The target was a bacterial protein containing a MerR-type helix-turn-helix domain, a fold known for binding DNA. The binder was a nanobody of 120 residues, numbered here sequentially along the chain rather than by an antibody scheme. All structures and binding effects described below were predicted by computer, and none was measured in a laboratory.

Target sequence: MMADGTLITIREIVKRHNVTSFTVNHYTDIGLLNVVSKKKNVRLYDASEVKERLKRIVELKDQGYPLRLIRMELLKG

Starting nanobody: QVQLVETGGGLVQAGGSLRLSCAASGNISSIEAMGWFRQAPGKQRELVAAIFSDGETDYADSVKGRFTISRDNTKGSVYLQMNSLKPEDTAVYYCAAVLRLSRDRARMYWGRGTQVTVSS

Modelled complex:
Amino acid sequence: MMADGTLITIREIVKRHNVTSFTVNHYTDIGLLNVVSKKKNVRLYDASEVKERLKRIVELKDQGYPLRLIRMELLKG
Amino acid sequence: QVQLVETGGGLVQAGGSLRLSCAASGNISSIEAMGWFRQAPGKQRELVAAIFSDGETDYADSVKGRFTISRDNTKGSVYLQMNSLKPEDTAVYYCAAVLRLSRDRARMYWGRGTQVTVSS
């Protein structure tokens, strides 16, 4: 049973998390956010993963991490 | 795997200097970044300085111009030269290293930390 699989678009991410679409696309391009699937050329993301990833990115930025190091931290196993 | 051992911490008067060293052993050829973090009492741990395998560096604004990170590319050692020390620099300083495990995986290893105390 997939209890956590709510899929959202970039538009919804922007609205829910008060970020720009440029930021979402940039984070996607460098691997900080993961596209789960595409529907009619629209990128879809897992809502809970996006929430957790964006929260973690803010926490690491508050600790002074540059984006290069944040990427390394979030991609560890 | 890598083990990290910090040395060089201690007590120093404000305005003084201190040099921290961190020696890595184990799979040092896979290290892609090393750095120093610090945590003062009652404060969140923060990055002090990082150095990447290509030589790029990054510093916290509060230490720019006073601290210098450097690395021995062949030994997996990293150093932090701390000049013009202030009481605000008092903290436990941690060495960290990021190892590439595969194309899609990296892991950060941490030392146990060394205390730096700057008296006024």

The site lay near the target's C-terminus, where a loop bearing G64, Y65 and P66 ran between helical Q63 and a helix bearing R68, L69 and M72. The nanobody's framework residues F37, Q44 and L47 met the stretch from Q63 to Y65. In CDR2, D58 lay against P66, F52 covered the helix, and D54 and E56 formed salt bridges with R68. A33 of CDR1 and V98 of CDR3 touched M72, while M108 touched L69.

Each round edited the working design, the best so far, and was compared with it. Edited positions always belong to the nanobody, and their contact partners to the target.

## Round 1: F52L, D54S

F52L replaced the ring lying across R68, L69 and M72, and D54S removed a salt bridge to R68. The variant was far inferior by the score and could not be placed reliably on the target. Giving up ring surface and charge together probably weakened CDR2's hold.

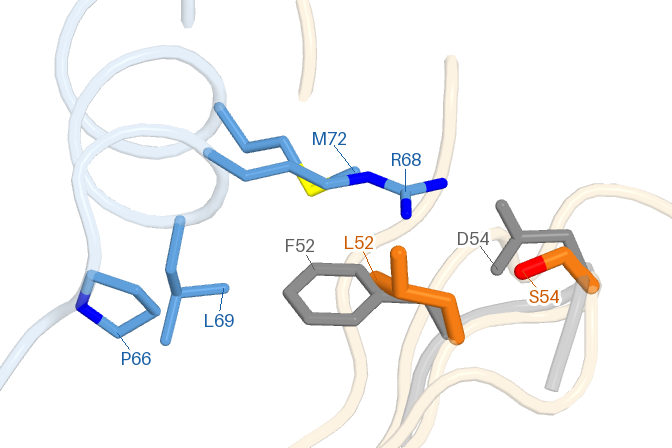
F52L and D54S are overlaid on the earlier pose near P66, R68, L69 and M72, with old side chains gray, new ones orange and target residues blue. Dashes in these pictures mark polar contacts in a single prediction; the text follows the consensus of the predictions, so the two can differ.

## Round 2: F52Y, D58H, V98F

F52Y added a hydroxyl to that same ring, D58H replaced the acid against P66, and V98F enlarged a residue touching M72. By the score this variant was superior, and it became the working design.

Y52 kept R68 and M72 but lost L69. H58 stayed against P66, now joined by the nanobody's L47, and F98 reached both M72 and E73. Rings plausibly suited the nonpolar proline and methionine, though no single edit could be credited.

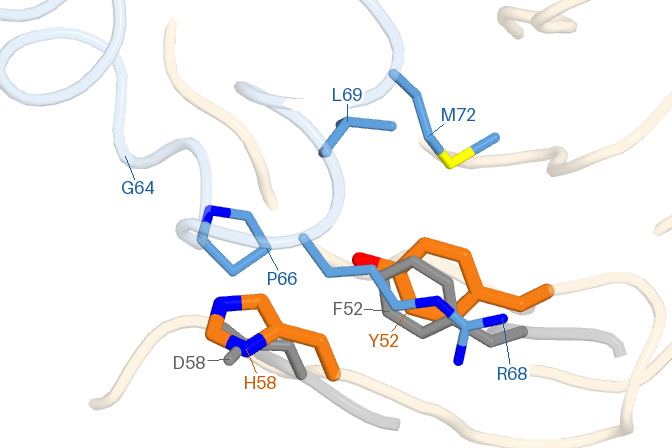
F52Y and D58H appear beside G64, P66, R68, L69 and M72.

## Round 3: F98R, R103S

F98R replaced the ring against M72 and E73, while R103S changed a residue whose backbone hydrogen-bonded to that of G77. The result was inferior by the score.

R98 still touched M72, bonded to its backbone and formed a salt bridge with E73, but S103 only grazed G77. The new polar contacts may not have repaid the cost of pulling a charge out of water.

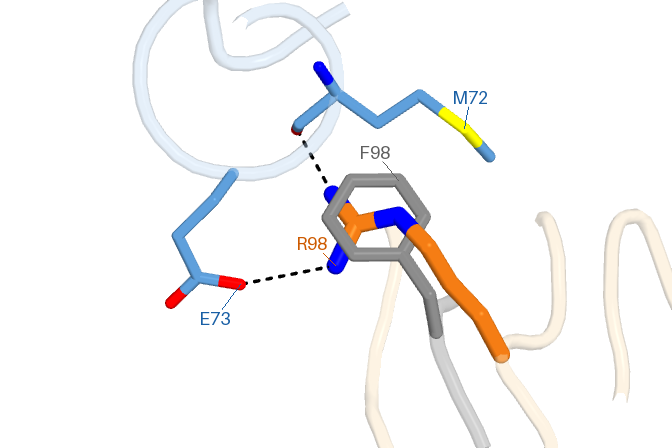
F98R is shown with M72 and E73.

## Round 4: Y52M, F98Y

Y52M put a flexible chain in place of the ring on R68 and M72, and F98Y added a hydroxyl beside M72 and E73. The pair proved far inferior by the score, with no dependable pose. Methionine may have lacked the flat face needed to cover the helix.

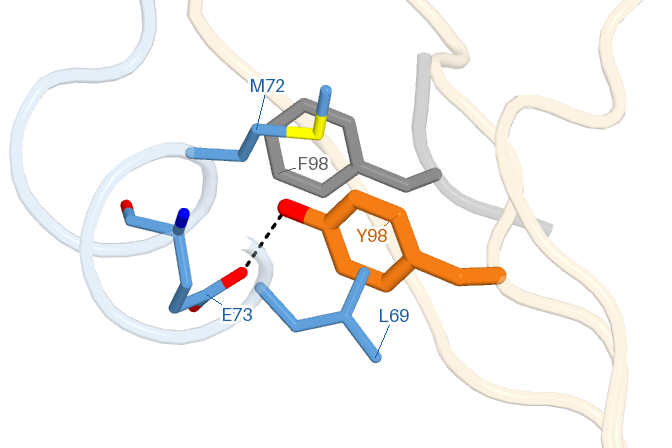
F98Y is drawn near L69, M72 and E73.

## Round 5: Y52K, D54T, F98H

Y52K and D54T changed the ring and an acid that met R68, and F98H made the ring on M72 and E73 smaller and more polar. By the score the variant was far inferior, and its placement was uncertain. Adding positive charge while removing negative charge probably made CDR2 a poor partner for arginine.

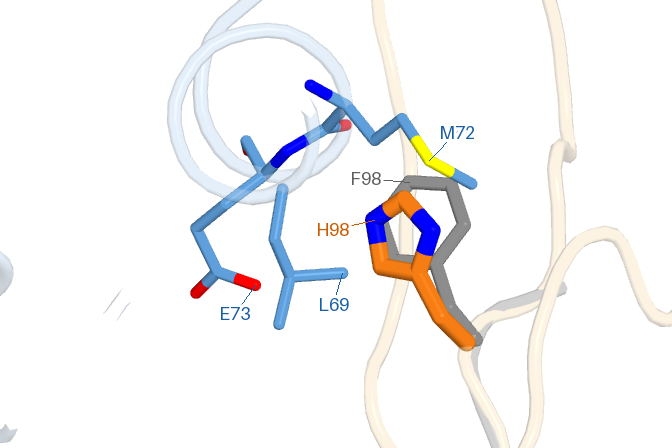
F98H is overlaid on the earlier pose by L69, M72 and E73.

## Round 6: D54S, E56D, F98E

D54S removed one acid paired with R68, E56D shortened the other, and F98E put a charge where the ring met M72 and E73. This combination was far inferior by the score.

The nanobody moved to another site. There D56 hydrogen-bonded to H26, which S54 brushed, and E98 bonded to T20 and T23 and touched F22. Weaker pairing with R68 and repulsion from E73 could both have disfavored the original pose.

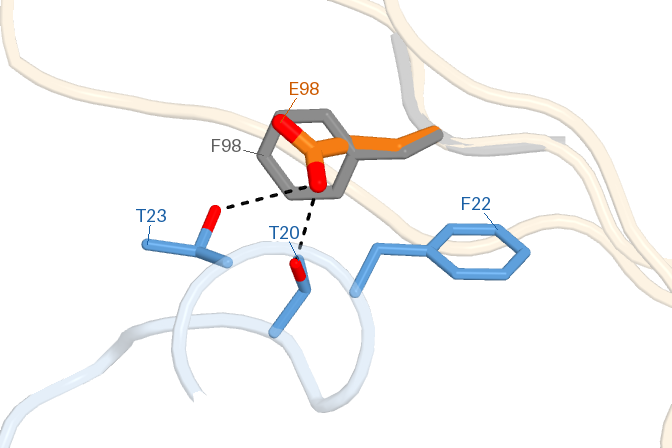
F98E appears near T20, F22 and T23, with the old binder overlaid on the new pose.

## Round 7: Y52V, F98Y, M108F

Y52V shrank the residue on R68 and M72, F98Y modified the ring on M72 and E73, and M108F replaced a chain that only skimmed Y65 and E73. The score marked the variant as far inferior, and no trustworthy pose emerged. Valine was probably too short to stand in for a ring, although the other edits may have contributed.

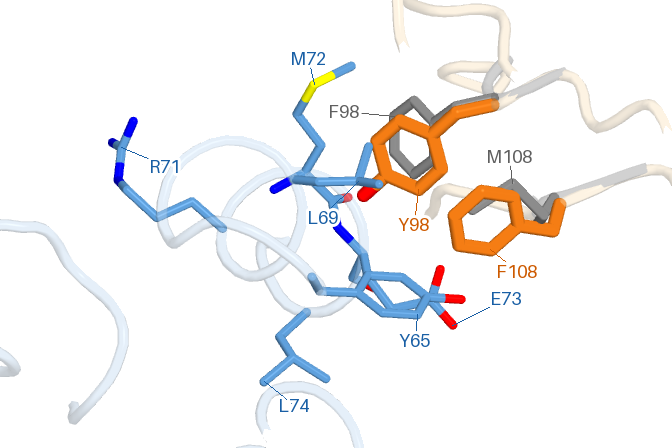
F98Y and M108F are overlaid on the earlier pose among Y65, L69, R71, M72, E73 and L74.

## Round 8: F98I, R103S

F98I exchanged the ring on M72 and E73 for a branched hydrocarbon, and R103S again altered the residue bonded to G77. The variant was about level by the score, so the working design stayed.

I98 nestled against L69 and M72, while S103 had no lasting contact. This variant differed from that of round 3 only at position 98, so isoleucine served better there than arginine, probably because it matched those nonpolar neighbors.

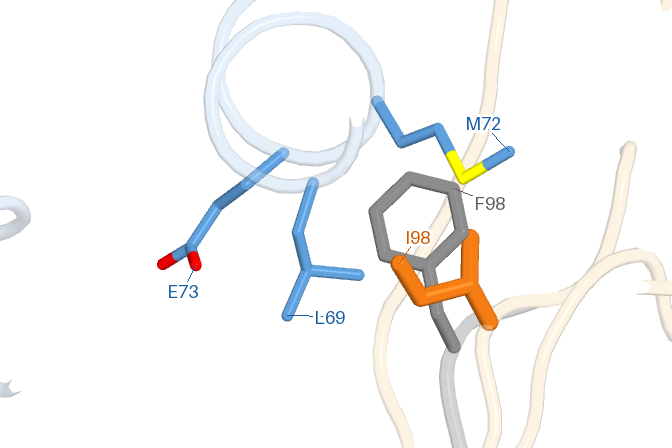
F98I is shown beside L69, M72 and E73.

## Round 9: Y52I, R103L

Y52I replaced the ring on R68 and M72, and R103L made the residue bonded to G77 nonpolar. Far inferior by the score, the variant had no credible pose. Alongside the earlier rounds, this suggested that hydrophobicity alone was not enough at position 52.

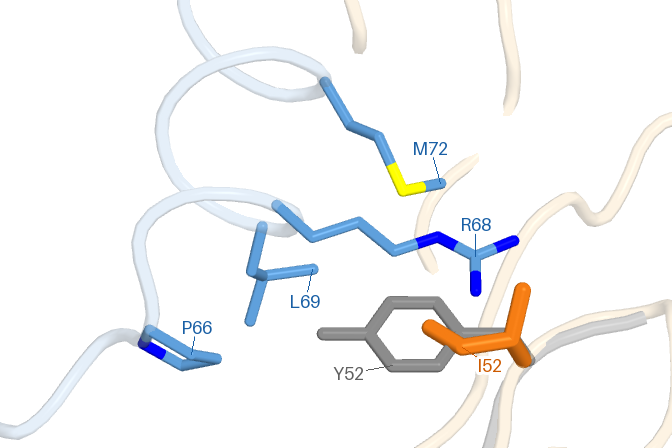
Y52I is overlaid on the earlier pose near P66, R68, L69 and M72.

## Round 10: A33G, Y52H, F98T

A33G removed a methyl that brushed L69 and M72. Y52H and F98T put smaller, polar residues at the positions meeting R68, M72 and E73. The outcome was far inferior by the score, and the pose was unresolved. Together the edits probably left too little nonpolar surface around M72.

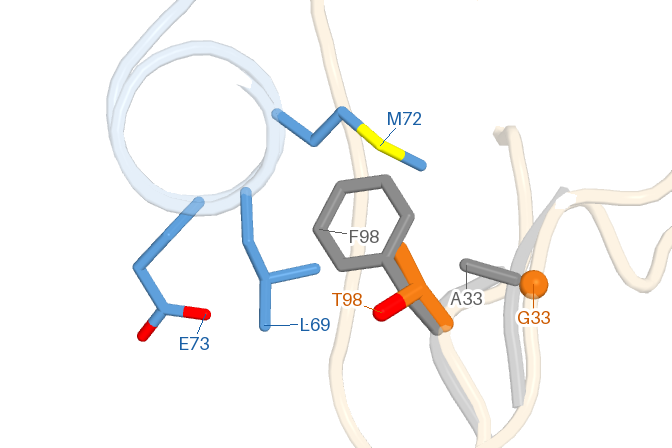
F98T and A33G are overlaid on the earlier pose by L69, M72 and E73.

## Round 11: E32I, A33L, A106F

E32I, A33L and A106F placed bulky nonpolar groups at positions that only grazed M72 and, for A33, L69. By the score the variant was inferior.

I32 now pressed against M72, L33 against L69 and F106 against G77, and the nanobody's F98 gained L69. These added contacts did not explain the decline.

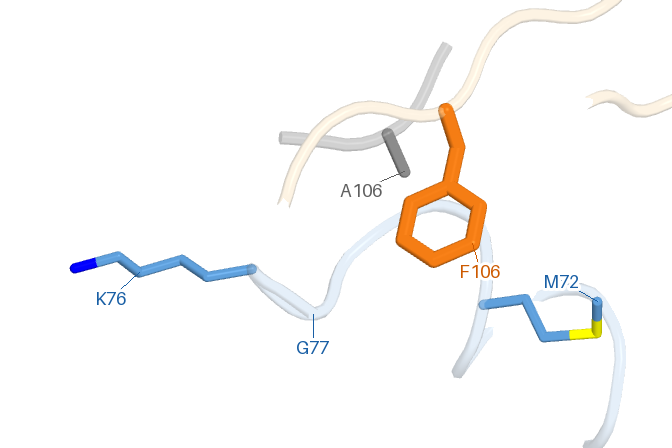
A106F is drawn with M72, K76 and G77.

## Round 12: Y52F, H58Y, F98A

Y52F removed the hydroxyl from the ring on R68 and M72, H58Y enlarged the ring on P66, and F98A cut back the one on M72 and E73. The variant came out far inferior by the score, without a reliable placement. Phenylalanine at 52 had worked in the starting design, so suspicion fell on a gap at 98 or crowding at 58.

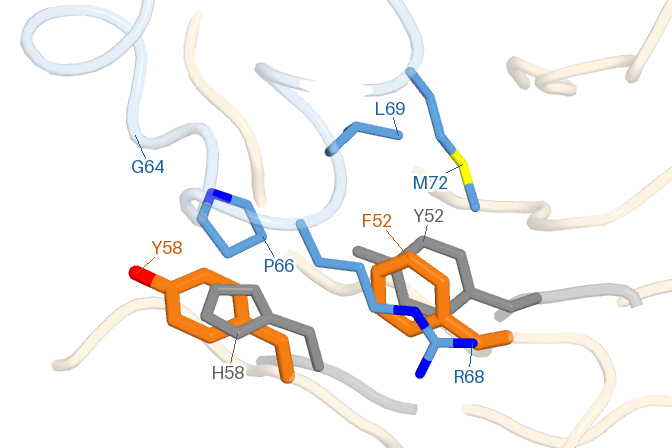
Y52F and H58Y appear near G64, P66, R68, L69 and M72.

## Round 13: Y52F, D104G

Y52F again changed the ring on R68 and M72, this time with D104G, which removed a side chain that scarcely reached K76. The pair was superior by the score and was carried forward as the working design.

F52 regained L69, and G104 made a backbone hydrogen bond with G77. The nanobody's F98 traded E73 for L69, and its R100 reached G77. The plain ring may have fitted the leucine better, and glycine may have let CDR3 bend toward the target's tail.

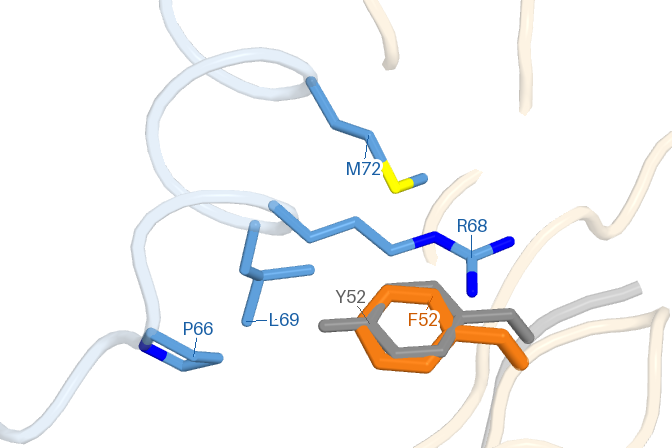
Y52F is shown against P66, R68, L69 and M72.

## Round 14: S30G, F52Y, G104D

S30G changed a residue with no regular contact. F52Y restored the hydroxyl over R68, L69 and M72, and G104D replaced the glycine bonded to G77. The score rated this variant inferior.

G30 stayed clear of the target, Y52 lost L69, and D104 merely brushed K76. The nanobody's F98 regained E73, but its R100 lost a bond to the L75 backbone. Undoing the previous edits seemed to undo their benefit.

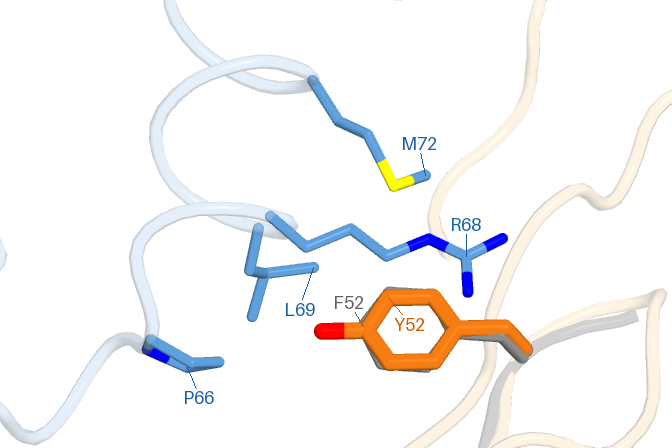
F52Y is drawn beside P66, R68, L69 and M72.

## Round 15: R103S, G104D

R103S replaced an arginine that by now only grazed K76, and G104D again changed the residue bonded to G77. Together they were far inferior by the score.

S103 made no stable contact, and D104 only skimmed K76 and G77. The nanobody's R100 lost G77, though its L47 gained L69. CDR3's hold on the tail appeared to loosen, but both residues had been tolerated in round 8, so context probably mattered.

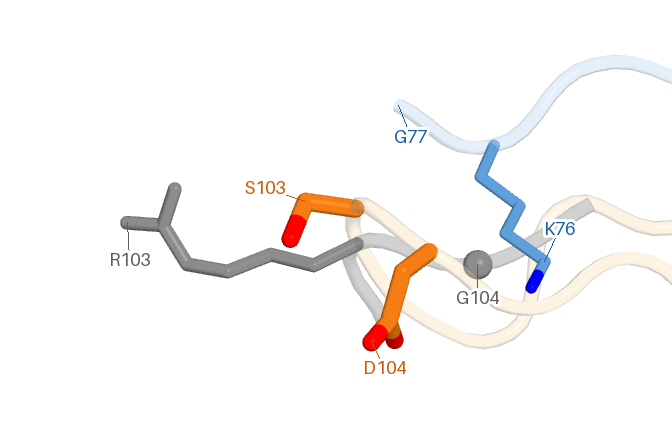
G104D and R103S appear with K76 and G77.

## Round 16: F52E, E56H

F52E put an acid in place of the ring on R68, L69 and M72, while E56H removed a salt bridge to R68. By the score the result was far inferior, and no convincing pose was found. Moving the charge to position 52 probably sacrificed nonpolar cover and disturbed the pairing with R68.

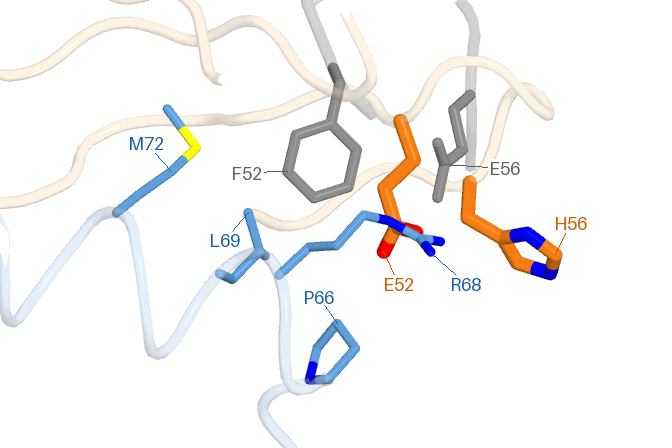
F52E and E56H are shown near P66, R68, L69 and M72.

## Round 17: S30G, G104D, M108R

S30G altered the residue lying clear of the target, G104D replaced the glycine bonded to G77, and M108R changed a methionine then resting on Y65. This variant was superior by the score and became the working design.

R108 lay along E73 and formed a salt bridge with it, D104 made a backbone bond with K76, and G30 remained uninvolved. Elsewhere the nanobody's Q44 bonded to the D62 backbone, its E32 gained M72 and its F52 lost M72. Since the other edits had both appeared in the inferior variant of round 14, the new charge pair was the likeliest benefit, though it was never tested alone.

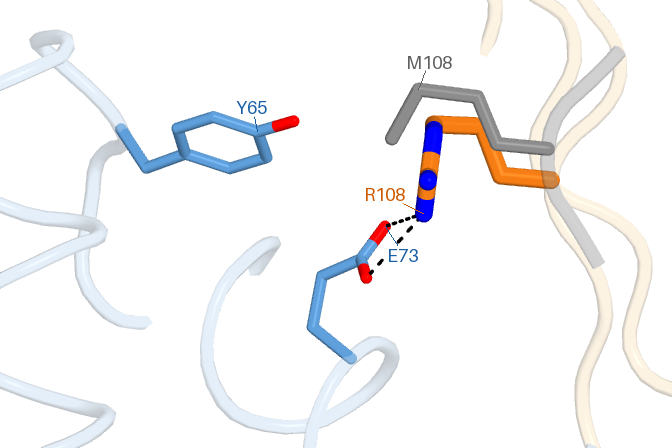
M108R is drawn with Y65 and E73.

## Round 18: F98Y, R100W, D104V

F98Y added a hydroxyl to the ring against Y65, L69 and M72. R100W replaced a residue lying on L75, and D104V changed the one bonded to K76. The variant was far inferior by the score.

Y98 lost Y65 but hydrogen-bonded to E73, W100 spread over R71, M72 and L75, and V104 only brushed L75. Despite other gains, framework residues Q44 and L47 lost their bonds to the D62 and Q63 backbones. A bulkier CDR3 may have levered the framework away.

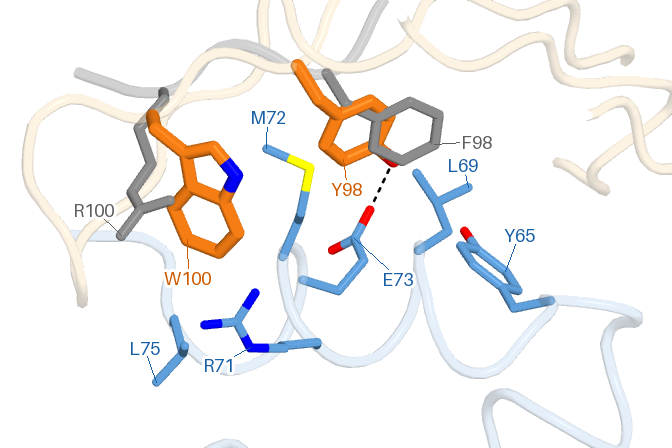
F98Y and R100W appear among Y65, L69, R71, M72, E73 and L75.

## What the predictions favored

The best design came from round 17. It was far superior to the start by the score and had a confidently predicted interface. Its net edits were S30G, D58H, V98F and M108R.

Final nanobody: QVQLVETGGGLVQAGGSLRLSCAASGNISGIEAMGWFRQAPGKQRELVAAIFSDGETHYADSVKGRFTISRDNTKGSVYLQMNSLKPEDTAVYYCAAFLRLSRDRARRYWGRGTQVTVSS

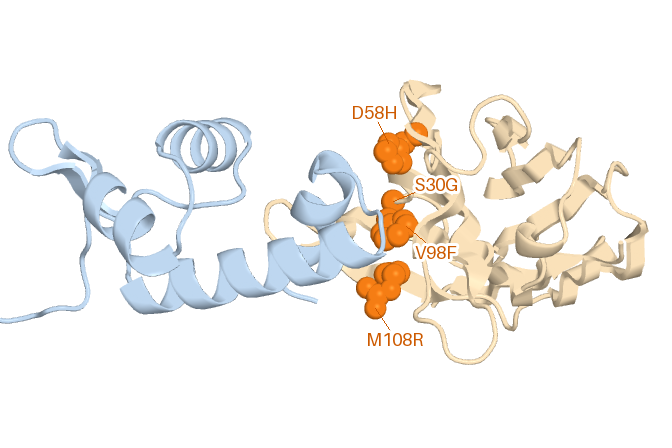
The final complex shows the target in pale blue, the binder in pale orange and side chains that differ from the start as orange spheres.

The predictions favored nonpolar cover for the target's Y65, L69 and M72, with matching charges on either side. At nanobody position 52 this meant phenylalanine or tyrosine, as every variant with anything else lost a dependable pose. Position 98 suited phenylalanine, with isoleucine a plausible alternative. Acids at 54 and 56 paired with the target's R68, arginine at 108 paired with E73, and histidine at 58 rested on P66.

Backbone hydrogen bonds secured the edges, from framework positions 44 and 47 to the target's D62 and Q63, and from CDR3 positions 104 to 106 to K76 and G77. Because most edits came in groups, the warnings were also inferences: avoid removing the acids facing R68, making position 98 tiny or polar, or adding bulk around the rim merely to gain contacts.